# Designing a minibinder against a putative acetyltransferase

This site on a putative acetyltransferase from Alphaproteobacteria mixes small nonpolar side chains with charged groups and exposed backbone. A binder has to cover the nonpolar patches while giving partners to the polar groups it takes out of water. All structures and binding effects here are model predictions, not experimental findings.

Target sequence: MAETRIRPARPEEAAALTALAVRSKGHWPYDETMMAVFRRTIVITAEDIAAHCVLVHETAGVADGVAVLIAHGEEAELDHLWVDPPAIGLGVGKRLFQAVAEQAKRAGAVRIVLNSDPYAEAFYGKLGAVRIGDHPVAEIPDRILPRMAFSLGGG

Starting binder, 74 residues: SADFEFVRAELRPLGPPDSGSDEYVVHVYYRLQGFPELQRIQVDRRPGETDDESKRRGARELAELIEATWRKYG

Backbone model:
């Protein structure tokens, strides 16, 4: 059984985690024009790591997933959830989501909201998230992301 | 062409201050018609650029990116 764990990100990992996120986005068949946007808009900074809940998933000591959760009182925003392509389909995303959901509960949130990649909507749906709206993308005309909510239940 | 307004470019440290790193990226802020919130892209800094050169190239990359996406998808 491969050893797995989830831990807080370290600020010096910002560049590596950003690269992981961009690789994850590139798993989907986006053209180069789209990828040029994603390389410039998908960013995890040392400031994010210092200010927010940023969790890293490791398999056998190697980082293969990252999540960023921003708490806003009764609501928390899942700003990032990325799985390195070789680890897709191995439960990494689910384990990370469950870990950030626990952190959101501790922060007093009653739900998590997020803007999903269209390719990831089914993943969030299986976890119990529902589509609550649309999020247009400024850099890409006519691109609209599913906005989704996950109820954390009564606390 | 898309209607956007360049707001500013900033050099931001990539890592924490105590990492001993002088690695910087360029954050380029702008507004796009129809989007009330301030938007941001990140652009890598190239070796040998002065601060002003990095900021100017960041602004050019923003303009080129917006033009390319509007040309293709708009």
């Amino acid at each position: 059984m491969a050893e797995t764990r989830i831990r807080p990100a370290r600020p010096e990992e910002a560049a590596a985690l950003t690269a992981l996120a961009v690789r994850s986005k590139g798993h989907w068949p986006y053209d180069e024009t789209m990828m040029a946007v994603f390389r410039r808009t998908i960013v995890i900074t040392a400031e994010d790591i210092a200010a927010h809940c940023v969790l890293v998933h490791e398999t056998a000591g190697v980082a293969d997933g990252v999540a960023v959760l921003i708490a806003h009182g009764e609501e928390a925003e899942l700003d990032h959830l990325w799985v390195d392509p070789p680890a897709i389909g191995l439960g990494v995303g689910k384990r990370l989501f469950q870990a950030v959901a626990e952190q959101a509960k501790r922060a007093g949130a009653v739900r998590i909201v997020l803007n999903s990649d269209p390719y990831a909507e089914a993943f969030y749906g299986k976890l119990g998230a529902v589509r609550i709206g649309d999020h247009p993308v400024a850099e890409i005309p006519d691109r609209i992301l599913p906005r989704m909510a996950f109820s954390l239940g009564g606390g | 062409s898309a209607d956007f307004e360049f707001v500013r470019a900033e050099l931001r440290p990539l890592g924490p201050p105590d990492s001993g790193s002088d690695e910087y990226v360029v954050h380029v802020y702008y507004r796009l018609q129809g989007f009330p919130e301030l938007q941001r892209i990140q652009v890598d800094r190239r070796p040998g650029e002065t601060d002003d050169e990095s900021k100017r190239r960041g602004a050019r990359e923003l303009a080129e990116l917006i033009e390319a996406t509007w040309r293709k998808y708009g």

At the start, binder strand 3 makes a backbone hydrogen bond with target R40, which also forms a salt bridge with binder E61. The binder's helix spans a target helix (T33 to V37) and a target loop (A138 to P141), while binder R12 pairs with target E47.

All mutations are in the binder, and target residues are labelled as such. Each candidate is built on and compared with the incumbent, the best design so far.

## L32Q, F35R and K72H

With L32Q, F35R and K72H in place, the target is predicted to be engaged less well than by the incumbent. Q32 on strand 2 still rests against target A138. On strand 3, R35 gives up packing on target P136 and V137 for a hydrogen bond to the former's backbone. In the helix, H72 replaces a salt bridge to target D31 with a hydrogen bond. Losing either nonpolar contact or charge pairing could be responsible.

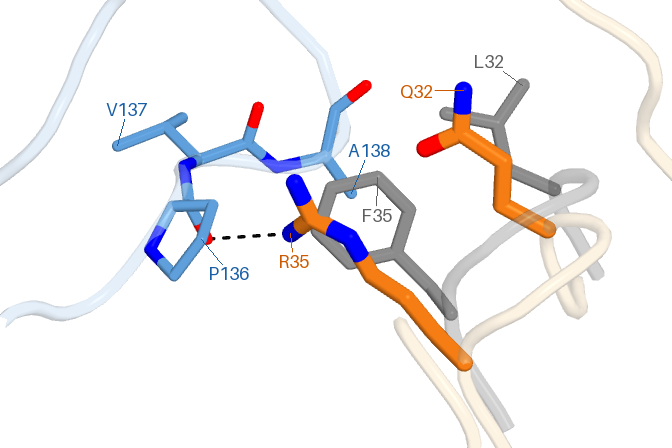
F35R and L32Q are shown with old side chains in gray, new ones in orange, and target P136, V137 and A138 in blue. In every panel, a dashed line is a polar contact in that particular model; some don't hold up in repeat predictions, and the text doesn't count them.

## L32Y, I41L and L65I

L32Y, I41L and L65I are together expected to weaken binding. Y32 adds a hydrogen bond to the backbone of target A138, and L41 on strand 3 reaches target T41. Helix position 65, however, leaves target A36 and V37 for target R40. Uncovering that nonpolar patch may outweigh the gains.

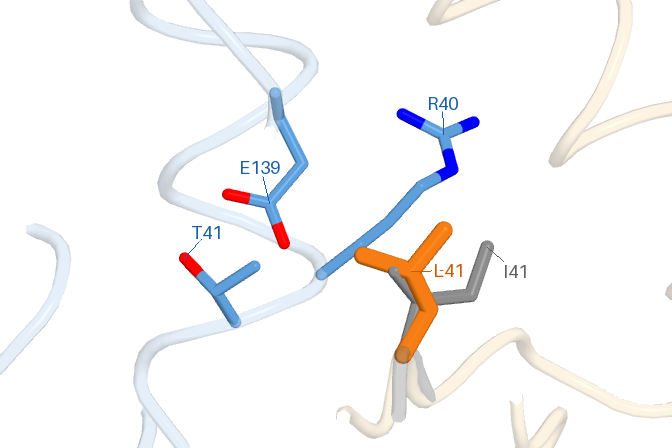
I41L is shown with target R40, T41 and E139.

## Q42A, T69A and W70F

Here Q42A, T69A and W70F sharply lower predicted binding. In the incumbent, Q42 on strand 3 touches target V43, while in the helix T69 bonds to the backbone of target E139 and W70 lies against target P141. The candidate cannot be placed reliably on the target, so which contacts survive is unknown.

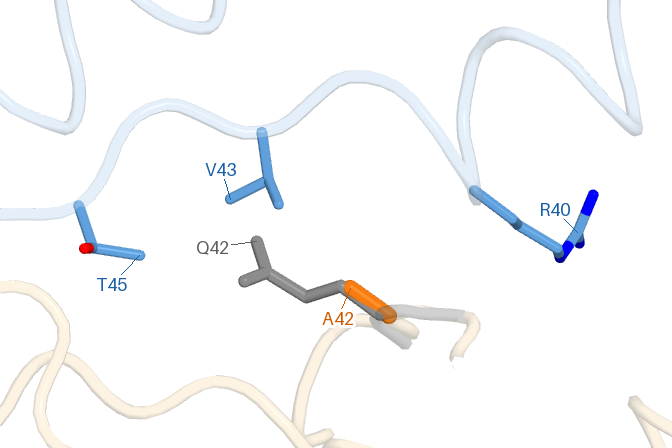
Q42A is shown with target R40, V43 and T45.

## Q39F and Q42V

With Q39F and Q42V on strand 3, modelled engagement is poorer than the incumbent's. Both positions keep their partners, including the backbone bond to target R40. Elsewhere, binder L14 gains contact with target T45 and A46, but binder F35 loses target V137 and A138, which may be the greater cost.

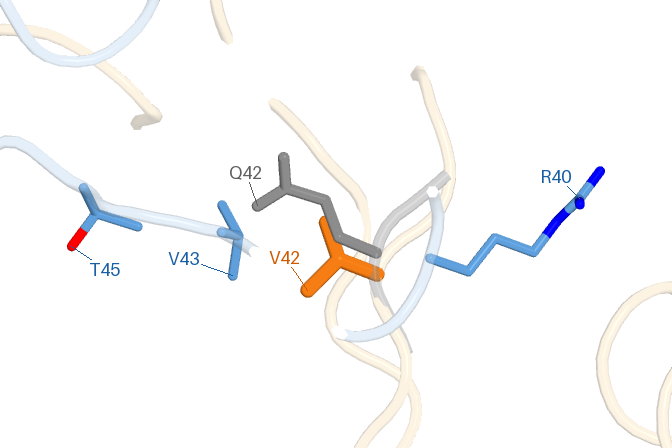
Q42V appears beside target R40, V43 and T45.

## F35K, T69V and W70F

F35K, T69V and W70F are expected to leave binding about as it is. K35 bonds to the backbone of target A138. V69 lacks the hydroxyl that bonded to target E139 and instead meets target P141, which F70 vacates. Binder Y30 and Q39 also lose their hold on this loop. Gains and losses appear to cancel, and the incumbent stays.

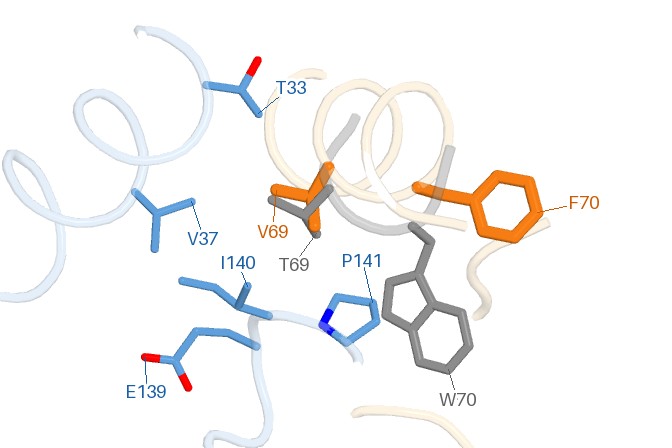
T69V and W70F are shown with target T33, V37 and E139 to P141.

## G15L and L32Y

Here G15L and L32Y keep predicted binding roughly steady. In a binder loop, L15 reaches target E12 and its neighbor P16 picks up target A46. Y32 covers target A138 as leucine does. The added contacts seem to be worth little, and neither mutation is kept.

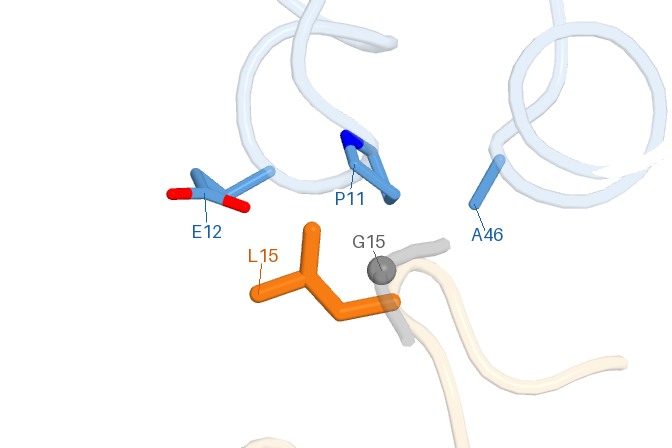
G15L is shown with target P11, E12 and A46.

## F35H, T69Y and Y73I

With F35H, T69Y and Y73I in place, predicted engagement is far worse than the incumbent's. The original helix residue Y73 bonds to target D31 and lies across target T33, M34, I140 and P141. Isoleucine has neither its ring nor its hydroxyl, and tyrosine at 69 may crowd the same region. Without a trustworthy pose, both explanations are tentative.

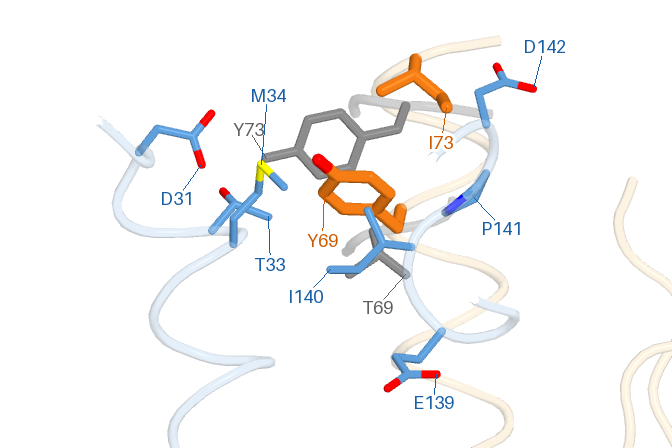
T69Y and Y73I are shown with target D31, T33, M34 and E139 to D142.

## L32Q, V43A and K72N

L32Q, V43A and K72N are expected to weaken binding greatly. No dependable pose emerges. The incumbent's V43, on strand 3, only grazes target R40, whereas its K72 makes a salt bridge to target D31 that neutral asparagine cannot reproduce. That loss may matter, but both candidates that replace K72 also carry L32Q.

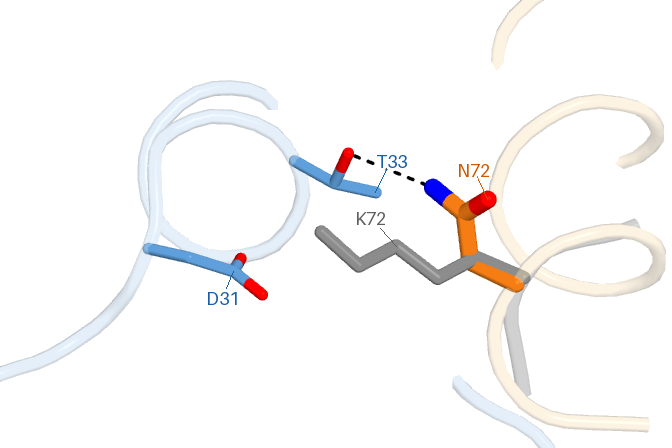
K72N is shown with target D31 and T33.

## H27K and W70Y

Here H27K and W70Y raise predicted binding, and both are carried forward. Y70 preserves the ring contact with target P141 and adds a hydrogen bond to the backbone of target A138. Binder P16 also gains target A46. Position 27 on strand 2 has no stable target contact before or after, so the tyrosine is the likelier contributor, though it is not tested alone.

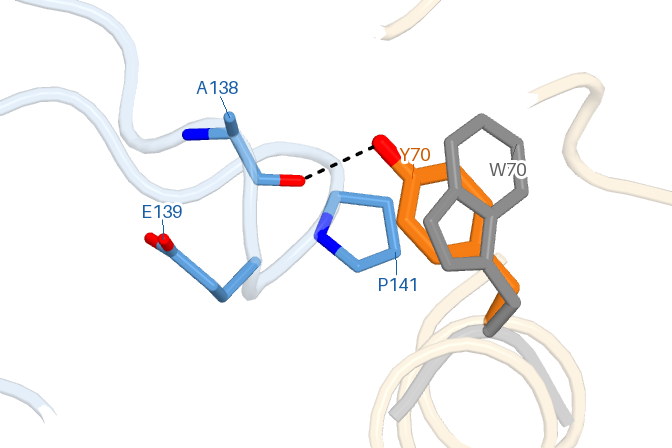
W70Y is shown with target A138, E139 and P141.

## A63G and T69A

With A63G and T69A in the helix, computed engagement falls below the incumbent's. A69 loses the hydrogen bond to the backbone of target E139 and only brushes the surface. Position 63 makes no lasting target contact, but glycine tends to destabilize helices, so either mutation could be at fault.

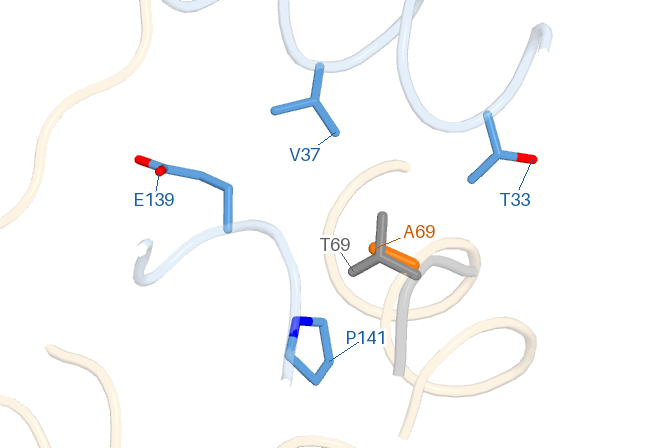
T69A is shown with target T33, V37, E139 and P141.

## V43I, D44I and T69A

V43I, D44I and T69A are expected to weaken binding severely. T69A again removes a bonding hydroxyl. On strand 3, V43I enlarges a side chain lying against target R40, and D44I makes a charged position outside the interface hydrophobic. The modelled complex is too uncertain to reveal a cause.

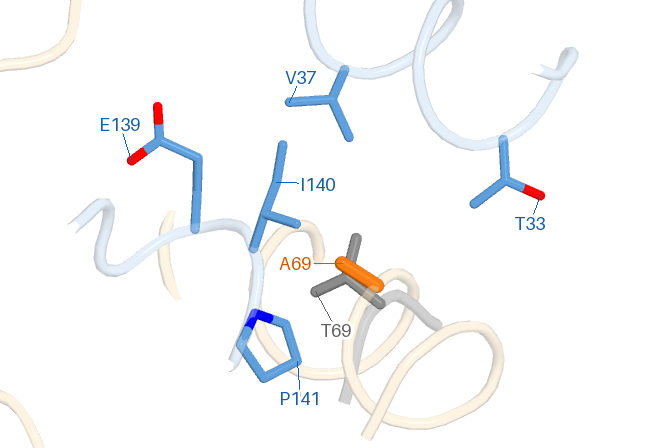
T69A appears among target T33, V37 and E139 to P141.

## L38P, Q42A and V43I

Here L38P, Q42A and V43I, all on strand 3, raise predicted binding and become part of the incumbent. A42 keeps the backbone pairing with target R40 and adds a further hydrogen bond to it through its own backbone. I43 only skims that arginine, and P38 has no regular target partner.

Binder R40 now bonds to the backbone of target V43, binder V25 packs against the same residue, and binder F4 reaches target A138. Binder Y30 and L32 release the target loop. A smaller side chain at 42 may let the strand settle more closely, although Q42A and V43I each also occur in a much poorer candidate.

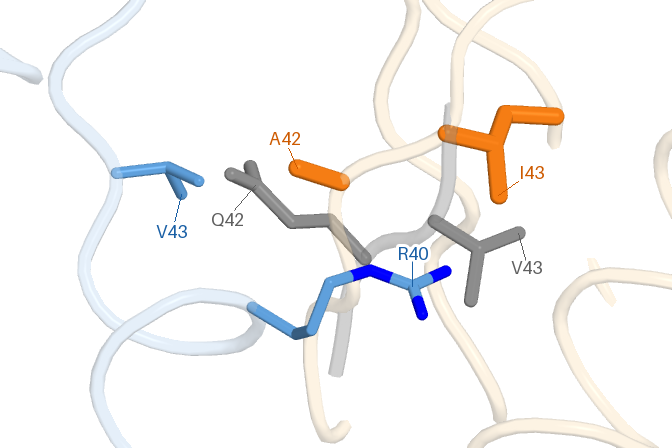
Q42A and V43I are shown with target R40 and V43, with the old binder laid onto the new pose.

## G34M, L62M and T69S

With G34M, L62M and T69S in place, the target is predicted to be engaged far less well than by the incumbent. M34 in a loop and M62 in the helix find no steady partners. S69 keeps the bond to target E139 but loses threonine's packing on target I140. The newly gained contacts of binder F4, V25 and R40 vanish as those of Y30 and L32 return, suggesting a slip toward the earlier seating.

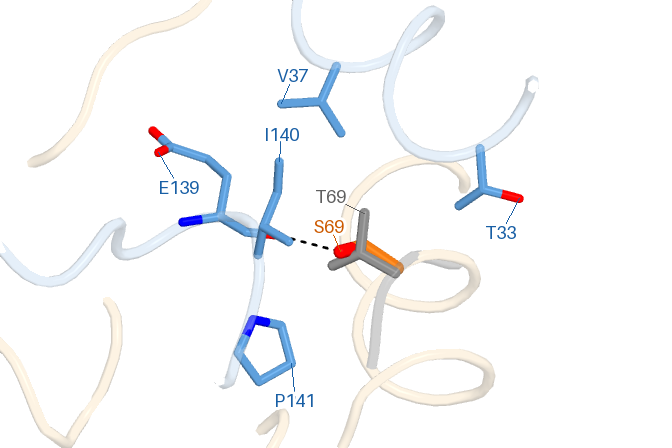
T69S is shown with target T33, V37 and E139 to P141.

## F35K, T50S and T69A

F35K, T50S and T69A are expected to improve binding, and all three are kept. The mutated positions do not explain this directly: K35 leaves target A138, A69 gives up the bond to target E139, and loop position 50 remains outside the interface.

Elsewhere, binder Y30 regains its hydrogen bond to target E139, and binder L32 and E37 replace F4 against target A138. The benefit may lie in that rearrangement. Since T69A also appears in poorer candidates, its effect may depend on the surrounding sequence.

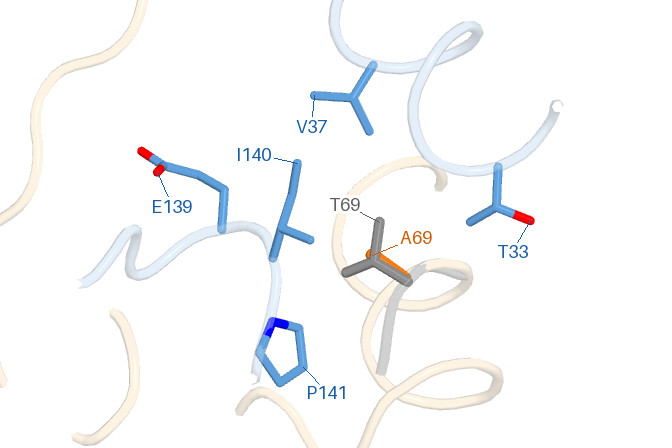
T69A is drawn beside target T33, V37 and E139 to P141.

## E37D and L65I

Here E37D and L65I greatly lower predicted binding. The shorter D37 on strand 3 loses contact with target A138 yet stays near the like charge of target E139. I65 retains target A36, V37 and R40, though its β-branched side chain suits a helix less well than leucine. These modest changes do not fully account for so large a drop.

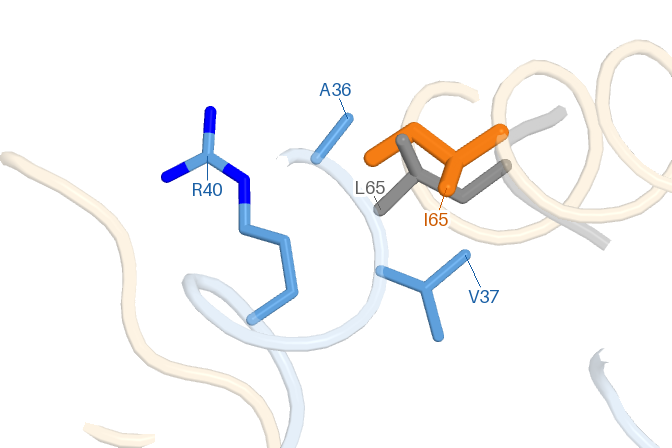
L65I is shown with target A36, V37 and R40.

## Y30H, L62S and A69Y

With Y30H, L62S and A69Y in place, modelled engagement is much poorer than the incumbent's, and no reliable pose is found. Y30H shortens the strand 2 side chain that bonds to target E139, and L62S may loosen the binder's own packing. A69Y puts a large ring where alanine lightly touches both the target helix and loop, so crowding is again plausible.

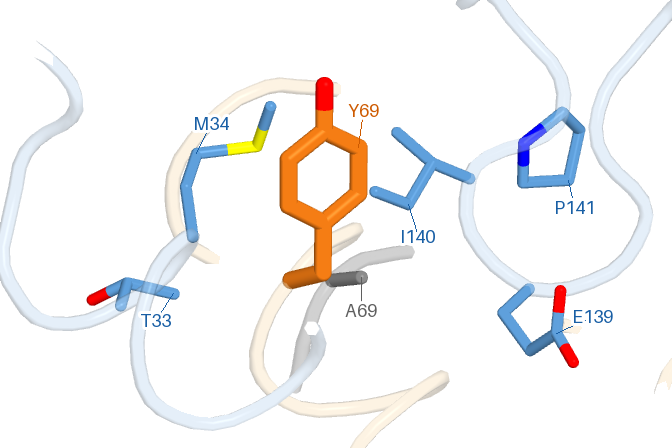
A69Y is shown with target T33, M34 and E139 to P141.

## S1H, A42Q and A69V

S1H, A42Q and A69V are expected to weaken binding substantially. The terminal H1 makes no consistent contact, and V69 meets target P141. Q42 touches target V43 again but loses the additional bond to target R40. Binder V25, Y30 and E37 also lose contacts. This fits a preference for a small residue at 42, although added bulk at 69 could contribute.

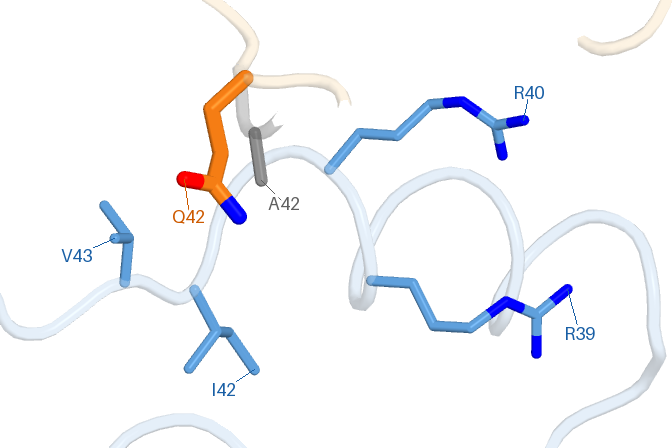
A42Q is shown with target R39, R40, I42 and V43.

## The resulting design

The best design overall carries H27K, F35K, L38P, Q42A, V43I, T50S, T69A and W70Y. It is predicted to bind far better than the starting design, and its interface is modelled with confidence.

Final sequence: SADFEFVRAELRPLGPPDSGSDEYVVKVYYRLQGKPEPQRIAIDRRPGESDDESKRRGARELAELIEAAYRKYG

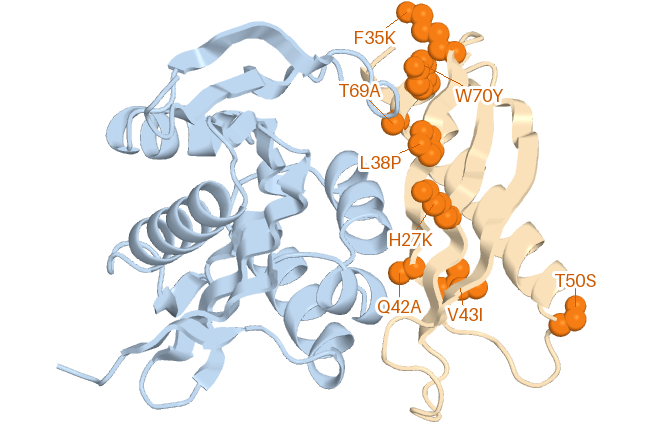
The whole final complex is shown with the target in pale blue, the binder in pale orange, and side chains that differ from the start as orange spheres.

## What this target wants from a binder

The predictions favor a strand that lies close to target R40 and V43. Alanine at binder position 42 supplies backbone hydrogen bonds, flanked by nonpolar I41 and V25. Complementary charges surround this core: binder E61 pairs with target R40, binder R40 with target D48, and binder R12 with target E47. Binder L14 and P16 extend the packing toward target A15 and P11.

On the helix, the predictions favor leucine at 65 over target A36 and V37, and tyrosines at 70 and 73, which combine packing on target P141 with hydrogen bonds. Binder Y30 and Q39 provide polar partners for target E139. Position 69 suits threonine or alanine, depending on context.

Changes to avoid, on the same predictions, are tyrosine at 69, isoleucine at 65, a return to glutamine at 42, and replacement of K72 or Y73. Each appears only alongside other mutations, so these cautions are inferences from combinations.